# A nanobody against a Microbacterium DUF600 family protein

The starting design is a 125-residue nanobody that sits against a DUF600 family protein from Microbacterium, mainly through its CDR3 loop. Every structure and outcome here is a prediction, and none comes from a binding experiment.

Target sequence: MSSDVTADLIRALIENMKGASDDWETLAMVIDFSGGRFSGTHGYAYAPSGVISAVASRPSAIRPAVNAYIEDHYQPGAALPVAILVQFDRTKGEFEVTFEDSDASRWKVTPANIDEIREKLRPSFA

Starting nanobody: QVQLQESGGGLVQAGGSLRLSCAASGRTSSIRVMGWFRQAPGKEREFVATIRWNDGSTYYTDSVKGRFTISRDNAKNTVYLQMNSLKPDDTAVYYCAADTIYFKDATSEGSYRYWGQGTQVTVSS

This is the structural model for those sequences.
Amino acid sequence: MSSDVTADLIRALIENMKGASDDWETLAMVIDFSGGRFSGTHGYAYAPSGVISAVASRPSAIRPAVNAYIEDHYQPGAALPVAILVQFDRTKGEFEVTFEDSDASRWKVTPANIDEIREKLRPSFA
Amino acid sequence: QVQLQESGGGLVQAGGSLRLSCAASGRTSSIRVMGWFRQAPGKEREFVATIRWNDGSTYYTDSVKGRFTISRDNAKNTVYLQMNSLKPDDTAVYYCAADTIYFKDATSEGSYRYWGQGTQVTVSS
């Protein structure tokens, strides 16, 4: 792990996560920055059984880790991303972080797209 | 919360053996990885060995391969480091480390949240 802030963020997301089945294996968590600041999370946990659970991490509990991550990746005064996607496989110990700087709808869940978006967000690691 | 306590350090002659133990207490059911680091005088703390809790897989730094063996006793929530063929360069404070999240290549200090106080190993020539 080249940066403690990334490990801390992933730990905070997982330790403060609600909604996942006990046997979840992969996680896709979107961290929302609508309105120019951290406002919450939404995502999915995926079990080997095929169960997909809607998940979120309590904002107040993860805020210090989110702030530390942002401070490490963005200079003071820089525009924040509109969202950050954190994907993690807890069996392989692998992760990927993707920044979305402009398209606030990229990972937004709607009644019309829910089946598609859950598959779009599913982590795939080699 | 997880607490770690090392034991088994001491003075040994080159070529000798020691067995270190690290007992975990507290919320031990959440542990997913444990390992050992060491810090020699004037050097940065360095990775020695790690063991993954769910499948028992192990990984070692090159300088200890074939000489050191990490193992676990899940019933006692304890990890061991068997150190054979000790060399003066193995002299260090040895630290037990643990985490509730397994990160691939758990060889950096940032991969572990919980740490013991350390136990001294001194290898005389």
């Amino acid at each position: 792990m080249s940066s403690d802030v990334t490990a801390d963020l992933i730990r905070a997301l997982i330790e403060n996560m609600k909604g996942a089945s006990d046997d979840w294996e992969t996680l896709a968590m979107v961290i929302d920055f609508s309105g120019g600041r951290f406002s919450g999370t939404h995502g999915y946990a995926y079990a080997p059984s095929g169960v997909i659970s809607a998940v979120a991490s309590r904002p107040s509990a993860i805020r210090p880790a989110v702030n530390a991550y942002i401070e490490d990746h963005y200079q003071p005064g820089a525009a924040l991303p509109v969202a950050i996607l954190v994907q993690f496989d807890r069996t392989k110990g692998e992760f990927e972080v993707t920044f979305e700087d402009s398209d606030a709808s990229r990972w937004k869940v709607t009644p019309a797209n829910i089946d598609e978006i859950r598959e779009k967000l599913r982590p795939s690691f080699a | 919360q997880v607490q770690l306590q090392e034991s088994g350090g001491g003075l040994v002659q080159a070529g000798g053996s020691l067995r270190l133990s690290c007992a975990a207490s507290g919320r031990t059911s959440s542990i997913r990885v444990m390992g050992w680091f060491r810090q020699a005088p004037g050097k940065e703390r360095e990775f020695v060995a790690t063991i993954r809790w769910n499948d028992g897989s192990t990984y070692y730094t090159d300088s200890v391969k074939g000489r050191f063996t990490i193992s676990r006793d899940n019933a006692k929530n304890t990890v061991y480091l068997q150190m054979n063929s000790l060399k003066p360069d193995d002299t260090a404070v040895y630290y037990c480390a643990a985490d509730t999240i397994y990160f691939k290549d758990a060889t950096s200090e940032g991969s572990y949240r919980y740490w013991g106080q350390g136990t001294q190993v001194t290898v005389s020539s």

Numbering runs sequentially along each chain, without an antibody scheme. CDR3 spans a target helix bearing Ala7, Ile10, Arg11, Ile14 and Glu15, and a strand-and-loop region from Phe88 to Phe95, which CDR2 also reaches. Each variant is built on, and compared with, the best design so far, called the working design.

## K104G

In CDR3, Lys104 packs against the target's Gly93 and Glu94, with a backbone-to-backbone hydrogen bond to the first and a salt bridge to the second. What happens with glycine here?

Predicted binding is weaker. Gly104 only grazes Gly93, and the pose shifts, trading several CDR3 contacts for new ones from CDR1. Lysine probably anchors the loop, while glycine removes the charge and loosens the backbone.

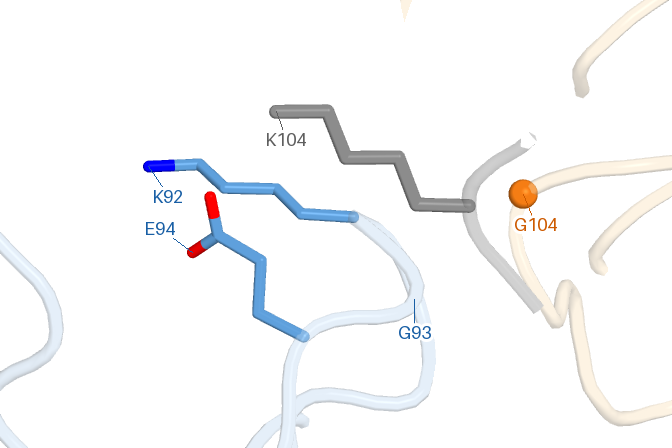
K104G near the target's Lys92, Gly93 and Glu94, with the old side chain gray, the new one orange and target residues blue. Each close-up shows one of several predicted models, with close polar atoms joined by dashes; only those that persist from model to model count as bonds in the text.

## R113K

Arg113 in CDR3 forms a salt bridge with the target's Glu15 but lies near the like-charged Arg11. How does lysine compare?

The score is about the same, so Arg113 stays. Lys113 packs against Arg11 without the salt bridge, and the binder's Asp99 stops packing there. Losing an attraction and a repulsion together may roughly balance.

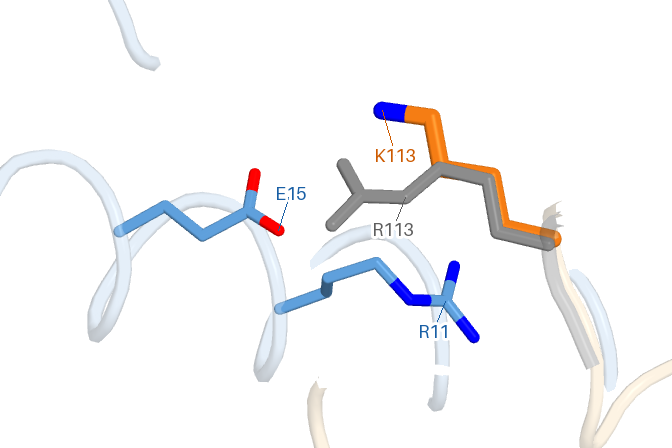
R113K beside the target's Arg11 and Glu15.

## S111G

Ser111 in CDR3 only brushes the target's Met1 and Arg11. Does removing its side chain matter?

Predicted binding hardly changes, and serine remains. Gly111 still brushes Arg11, while the binder's Thr100 loses its hydrogen bond to the target's Glu15. Neither that bond nor the serine seems to contribute much.

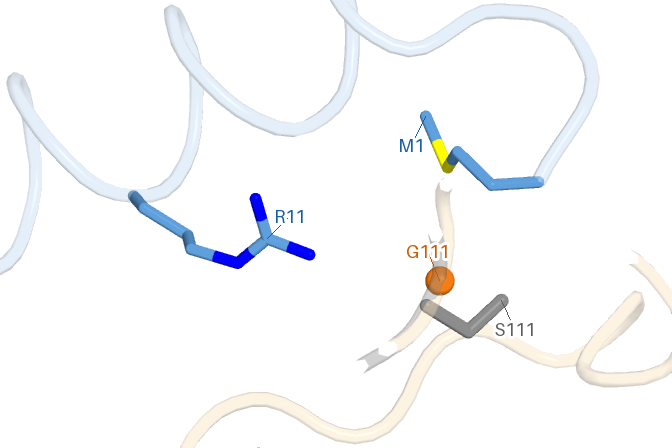
S111G beside the target's Met1 and Arg11.

## G110L

The backbone of Gly110, in CDR3, hydrogen-bonds to the target's Arg11. What does a leucine side chain do?

The predicted effect is neutral, and the swap is not kept. Leu110 preserves the bond and packs against the target's Asp4. There appears to be room, but a hydrocarbon has little to offer a carboxylate.

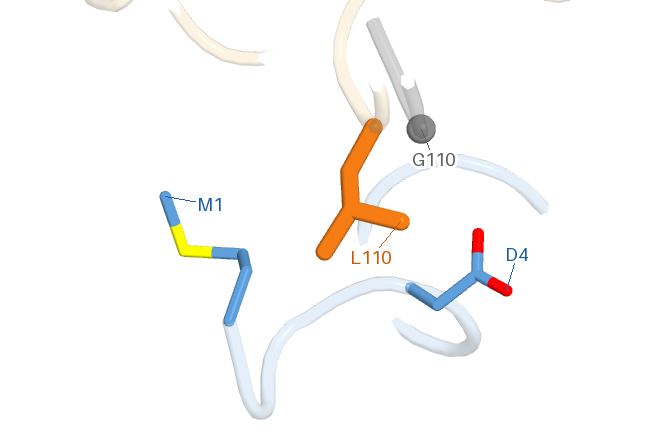
G110L beside the target's Met1 and Asp4.

## R52Y/I101T

Arg52 in CDR2 hydrogen-bonds to the backbone of the target's Thr91, while Ile101 in CDR3 packs against its Arg11, Ile14 and Phe88. How do tyrosine and threonine fare?

The predicted loss is large, and no reliable pose emerges. Threonine may be too small and polar for that hydrophobic patch, and tyrosine may miss the backbone bond, but their effects cannot be separated.

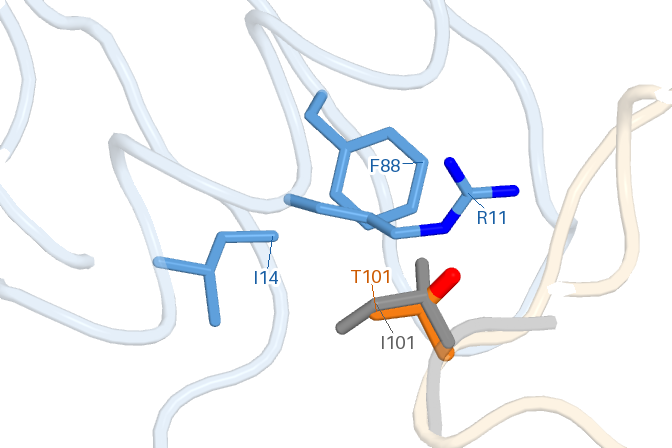
I101T, laid onto the earlier design's pose, with the target's Arg11, Ile14 and Phe88.

## S111H

Ser111 makes only glancing contact with the target's Met1 and Arg11. What follows from histidine?

This variant is expected to be a stronger binder and becomes the working design. His111 hydrogen-bonds to the target's Asp4, although the bond from Thr100 to the target's Glu15 disappears. The longer polar side chain likely reaches a partner that serine and glycine cannot.

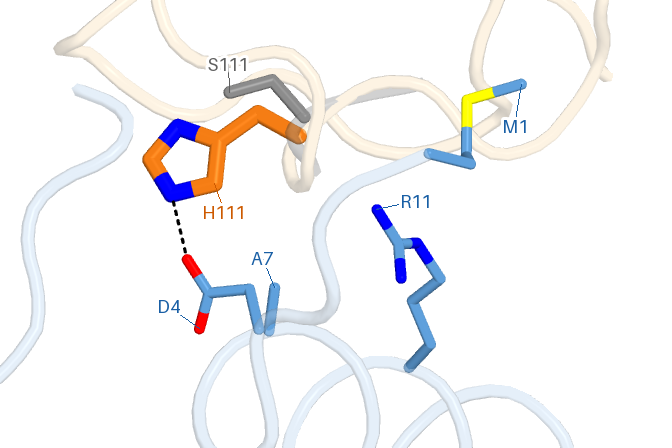
S111H with the target's Met1, Asp4, Ala7 and Arg11.

## Y102S

Tyr102 in CDR3 lies against the target's Lys92 and Gly93. What is the effect of serine?

The predicted effect is negative. Ser102 scarcely reaches Gly93, and a new hydrogen bond from the binder's Asn54 to the target's Thr91 backbone does not compensate. A flat ring probably covers this turn in a way serine cannot.

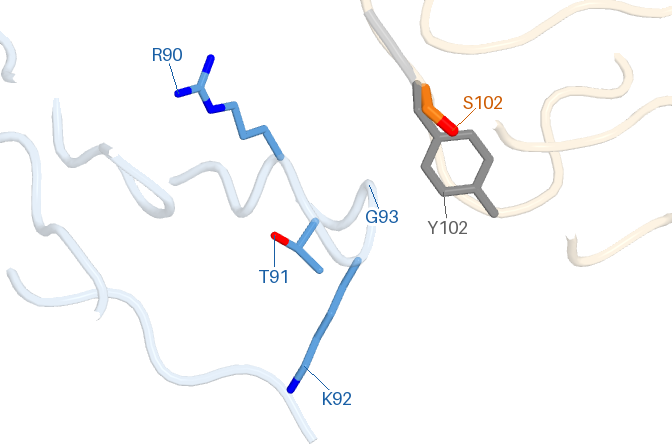
Y102S beside target residues Arg90 through Gly93.

## Y112W

Tyr112 in CDR3 makes only slight contact with the target's Arg11. How does tryptophan do?

Predicted binding is much weaker. Trp112 touches Arg11 just as lightly. Thr100 regains its bond to the target's Glu15 and His111 packs on its Asp4, but Gly110 loses the backbone bond to Arg11. The bulkier ring may distort the loop.

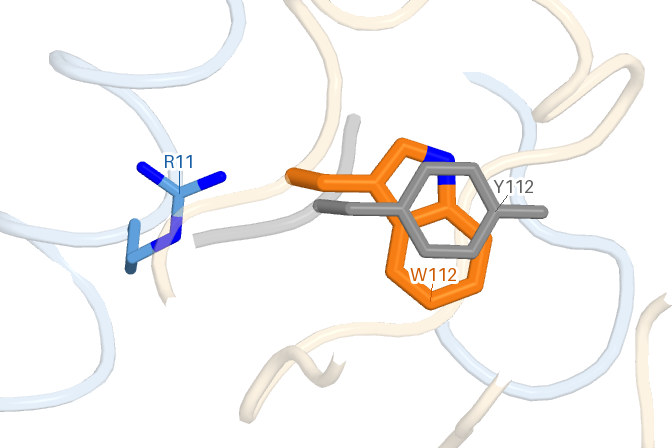
Y112W beside the target's Arg11.

## R32A/Y102F

Arg32 in CDR1 has no lasting target contact, and Tyr102 rests on the target's Lys92 and Gly93. What comes of alanine and phenylalanine?

The pair brings a predicted gain, and both swaps join the working design. Phe102 keeps the same packing, suggesting that the hydroxyl is dispensable, and Ala32 makes no steady contact. The contacts do not explain the gain, and neither swap can be credited alone.

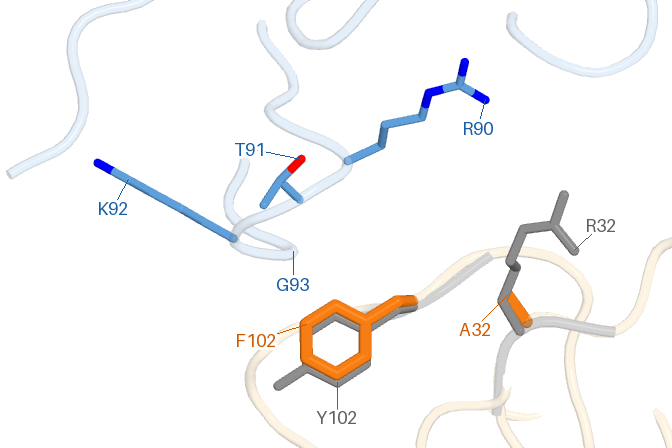
Y102F and R32A, with target residues Arg90 through Gly93.

## F102S/E109W

Phe102 covers the target's Lys92 and Gly93, while Glu109, also in CDR3, grazes its Met1 and Ser2. What if they become serine and tryptophan?

The variant is far inferior by the score. Trp109 packs on Met1 and Ser2, but Ser102 hardly meets Gly93, and Asp99, Phe103 and Gly110 each lose a contact with the target's Arg11. Losing the ring likely hurts, as in Y102S, while tryptophan's share is unknown.

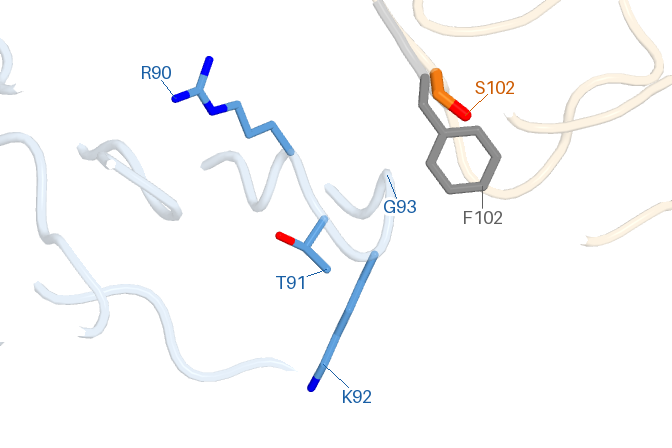
F102S beside target residues Arg90 through Gly93.

## N54S

Asn54 in CDR2 has no consistent contact with the target. Does serine make a difference?

No real change is predicted, so asparagine stays. Ser54 also lacks a steady contact, which probably makes the choice between these polar residues unimportant.

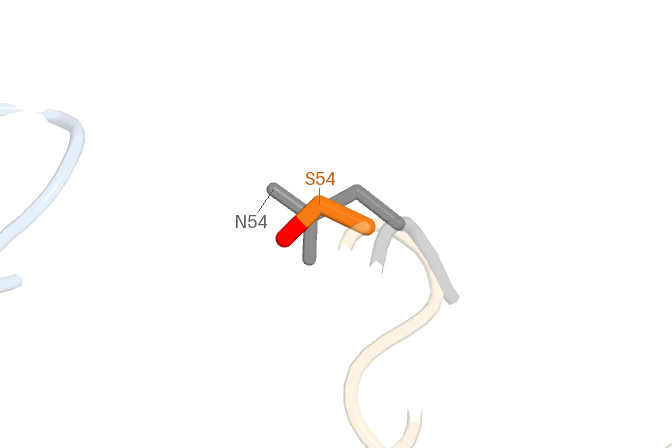
N54S, with no target residue close enough to draw.

## G110R

Gly110 holds the target's Arg11 through its backbone. How does arginine behave here?

A much weaker binder is expected. Arg110 packs on the target's Ser2 and Asp4 and forms a salt bridge with Asp4, but the backbone bond is gone. Leucine kept that bond and was tolerated earlier, so its loss, perhaps with repulsion from Arg11, is a likelier cause than size alone.

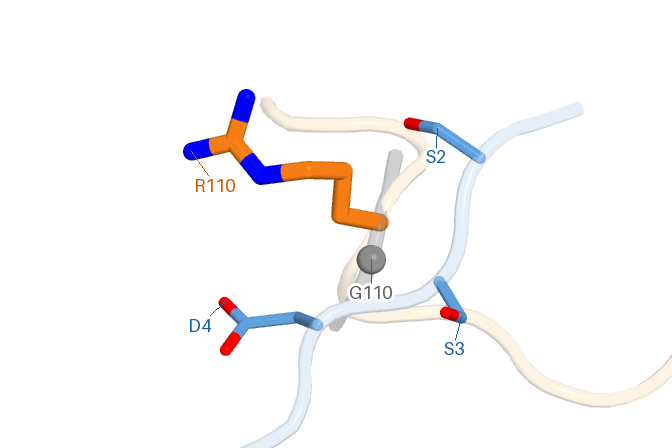
G110R beside the target's Ser2, Ser3 and Asp4.

## R52Q

Arg52 donates a hydrogen bond to the backbone of the target's Thr91. How does glutamine compare?

The result is a predicted loss. Gln52 only skims Thr91, and the binder's Phe103 stops packing on the target's Arg11. The shorter, neutral side chain probably cannot match arginine's hold on the backbone.

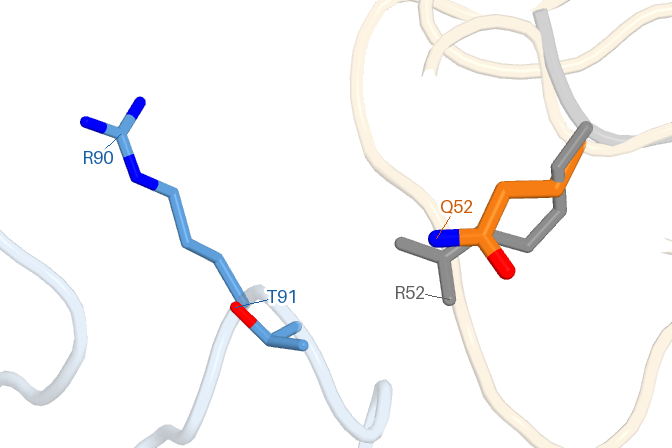
R52Q beside the target's Arg90 and Thr91.

## F103N/R113Y

Phe103 in CDR3 now nestles among the target's Ala7, Ile10, Arg11, Phe88 and Phe95, while Arg113 packs on its Arg11 and pairs with its Glu15. What do asparagine and tyrosine do?

The predicted effect is strongly negative, with no dependable pose. A polar amide seems ill suited to that hydrophobic pocket, but tyrosine also removes a charge, so the cause is not isolated.

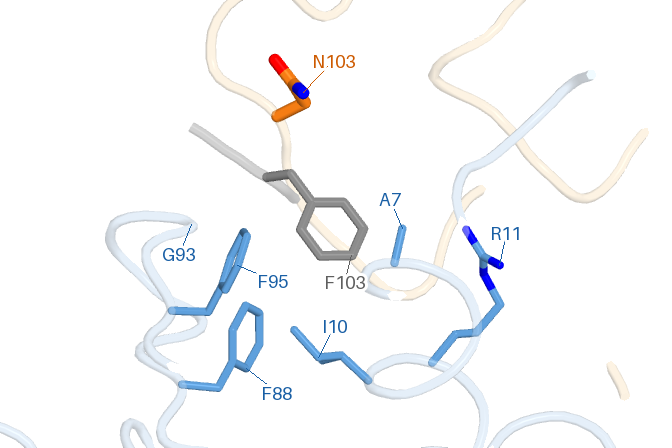
F103N with the target's Ala7, Ile10, Arg11, Phe88, Gly93 and Phe95.

## A106V

Ala106 in CDR3 has no steady contact with the target. What does valine change?

The variant is superior by the score and becomes the working design. Val106 makes no steady contact either, and Phe103 ceases to pack on the target's Arg11. The contacts leave the gain unexplained, though a branched side chain might stiffen the loop.

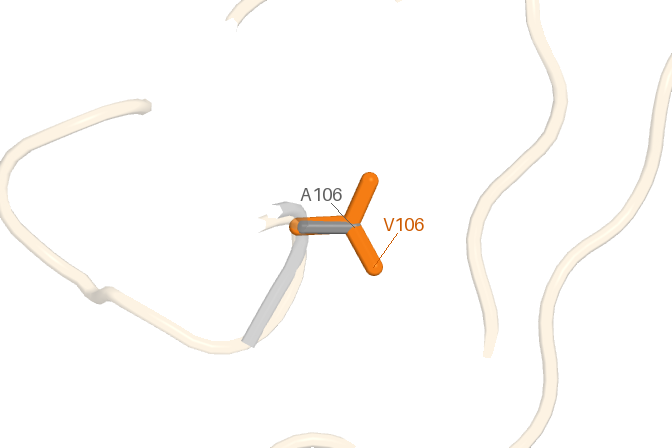
A106V, with no target residue near enough to be shown.

## F103M

Phe103 packs against the target's Ala7, Ile10, Phe88 and Phe95. How does methionine, another hydrophobic residue, fare?

Predicted binding is far weaker. Met103 keeps the other partners but loses Ile10, while Ile101 leaves the target's Phe88 and Gly110 loses its bond to Arg11. The pocket seems to need a rigid ring's shape as well as hydrophobicity.

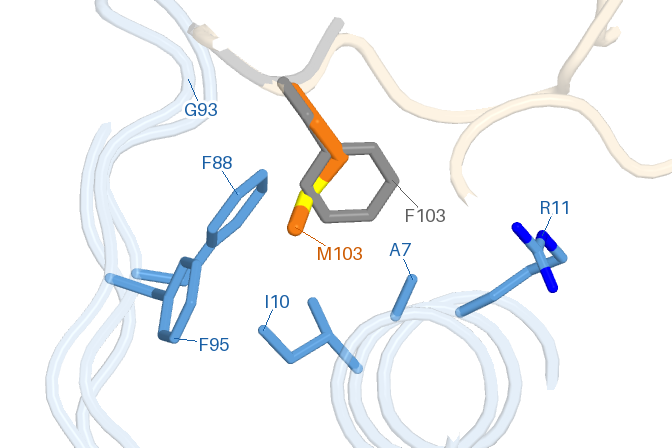
F103M with the target's Ala7, Ile10, Arg11, Phe88, Gly93 and Phe95.

## The resulting design

The best design carries R32A/Y102F/A106V/S111H. It is predicted to bind far more strongly than the start, and its interface is modelled with confidence.

Final nanobody: QVQLQESGGGLVQAGGSLRLSCAASGRTSSIAVMGWFRQAPGKEREFVATIRWNDGSTYYTDSVKGRFTISRDNAKNTVYLQMNSLKPDDTAVYYCAADTIFFKDVTSEGHYRYWGQGTQVTVSS

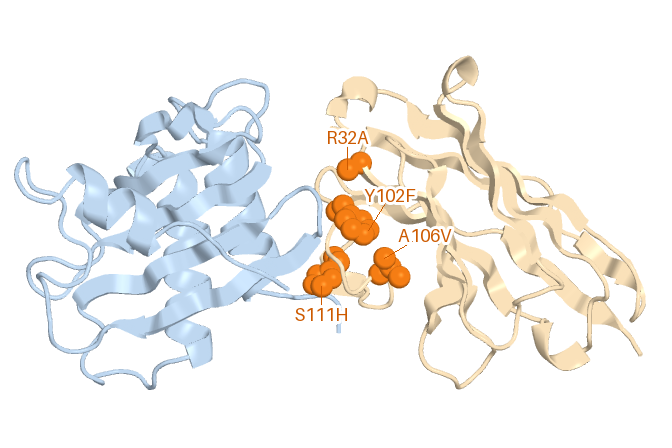
The whole final complex, with the target pale blue, the binder pale orange and side chains that differ from the start as orange spheres.

## What this target wants

The predictions favor a hydrophobic center, with Phe103 among the target's Ala7, Ile10, Phe88 and Phe95, and Ile101 against its Ile10, Arg11, Ile14 and Phe88. They also favor an aromatic ring at binder position 102, over the target's Lys92 and Gly93.

Around this center, they favor polar anchors: Lys104 at the target's Gly93 and Glu94, Arg52 at the backbone of its Arg90 and Thr91, and His111 at its Asp4. Asp99 and the Gly110 backbone hold the target's Arg11. Valine is preferred to alanine at 106, while conservative swaps at 54 and 113 matter little.

The predictions argue against shrinking residues 52, 102 or 104, replacing the ring at 103, or placing tryptophan at 112 or arginine at 110. New contacts near the target's N-terminus are not expected to make up for a lost grip on its Arg11.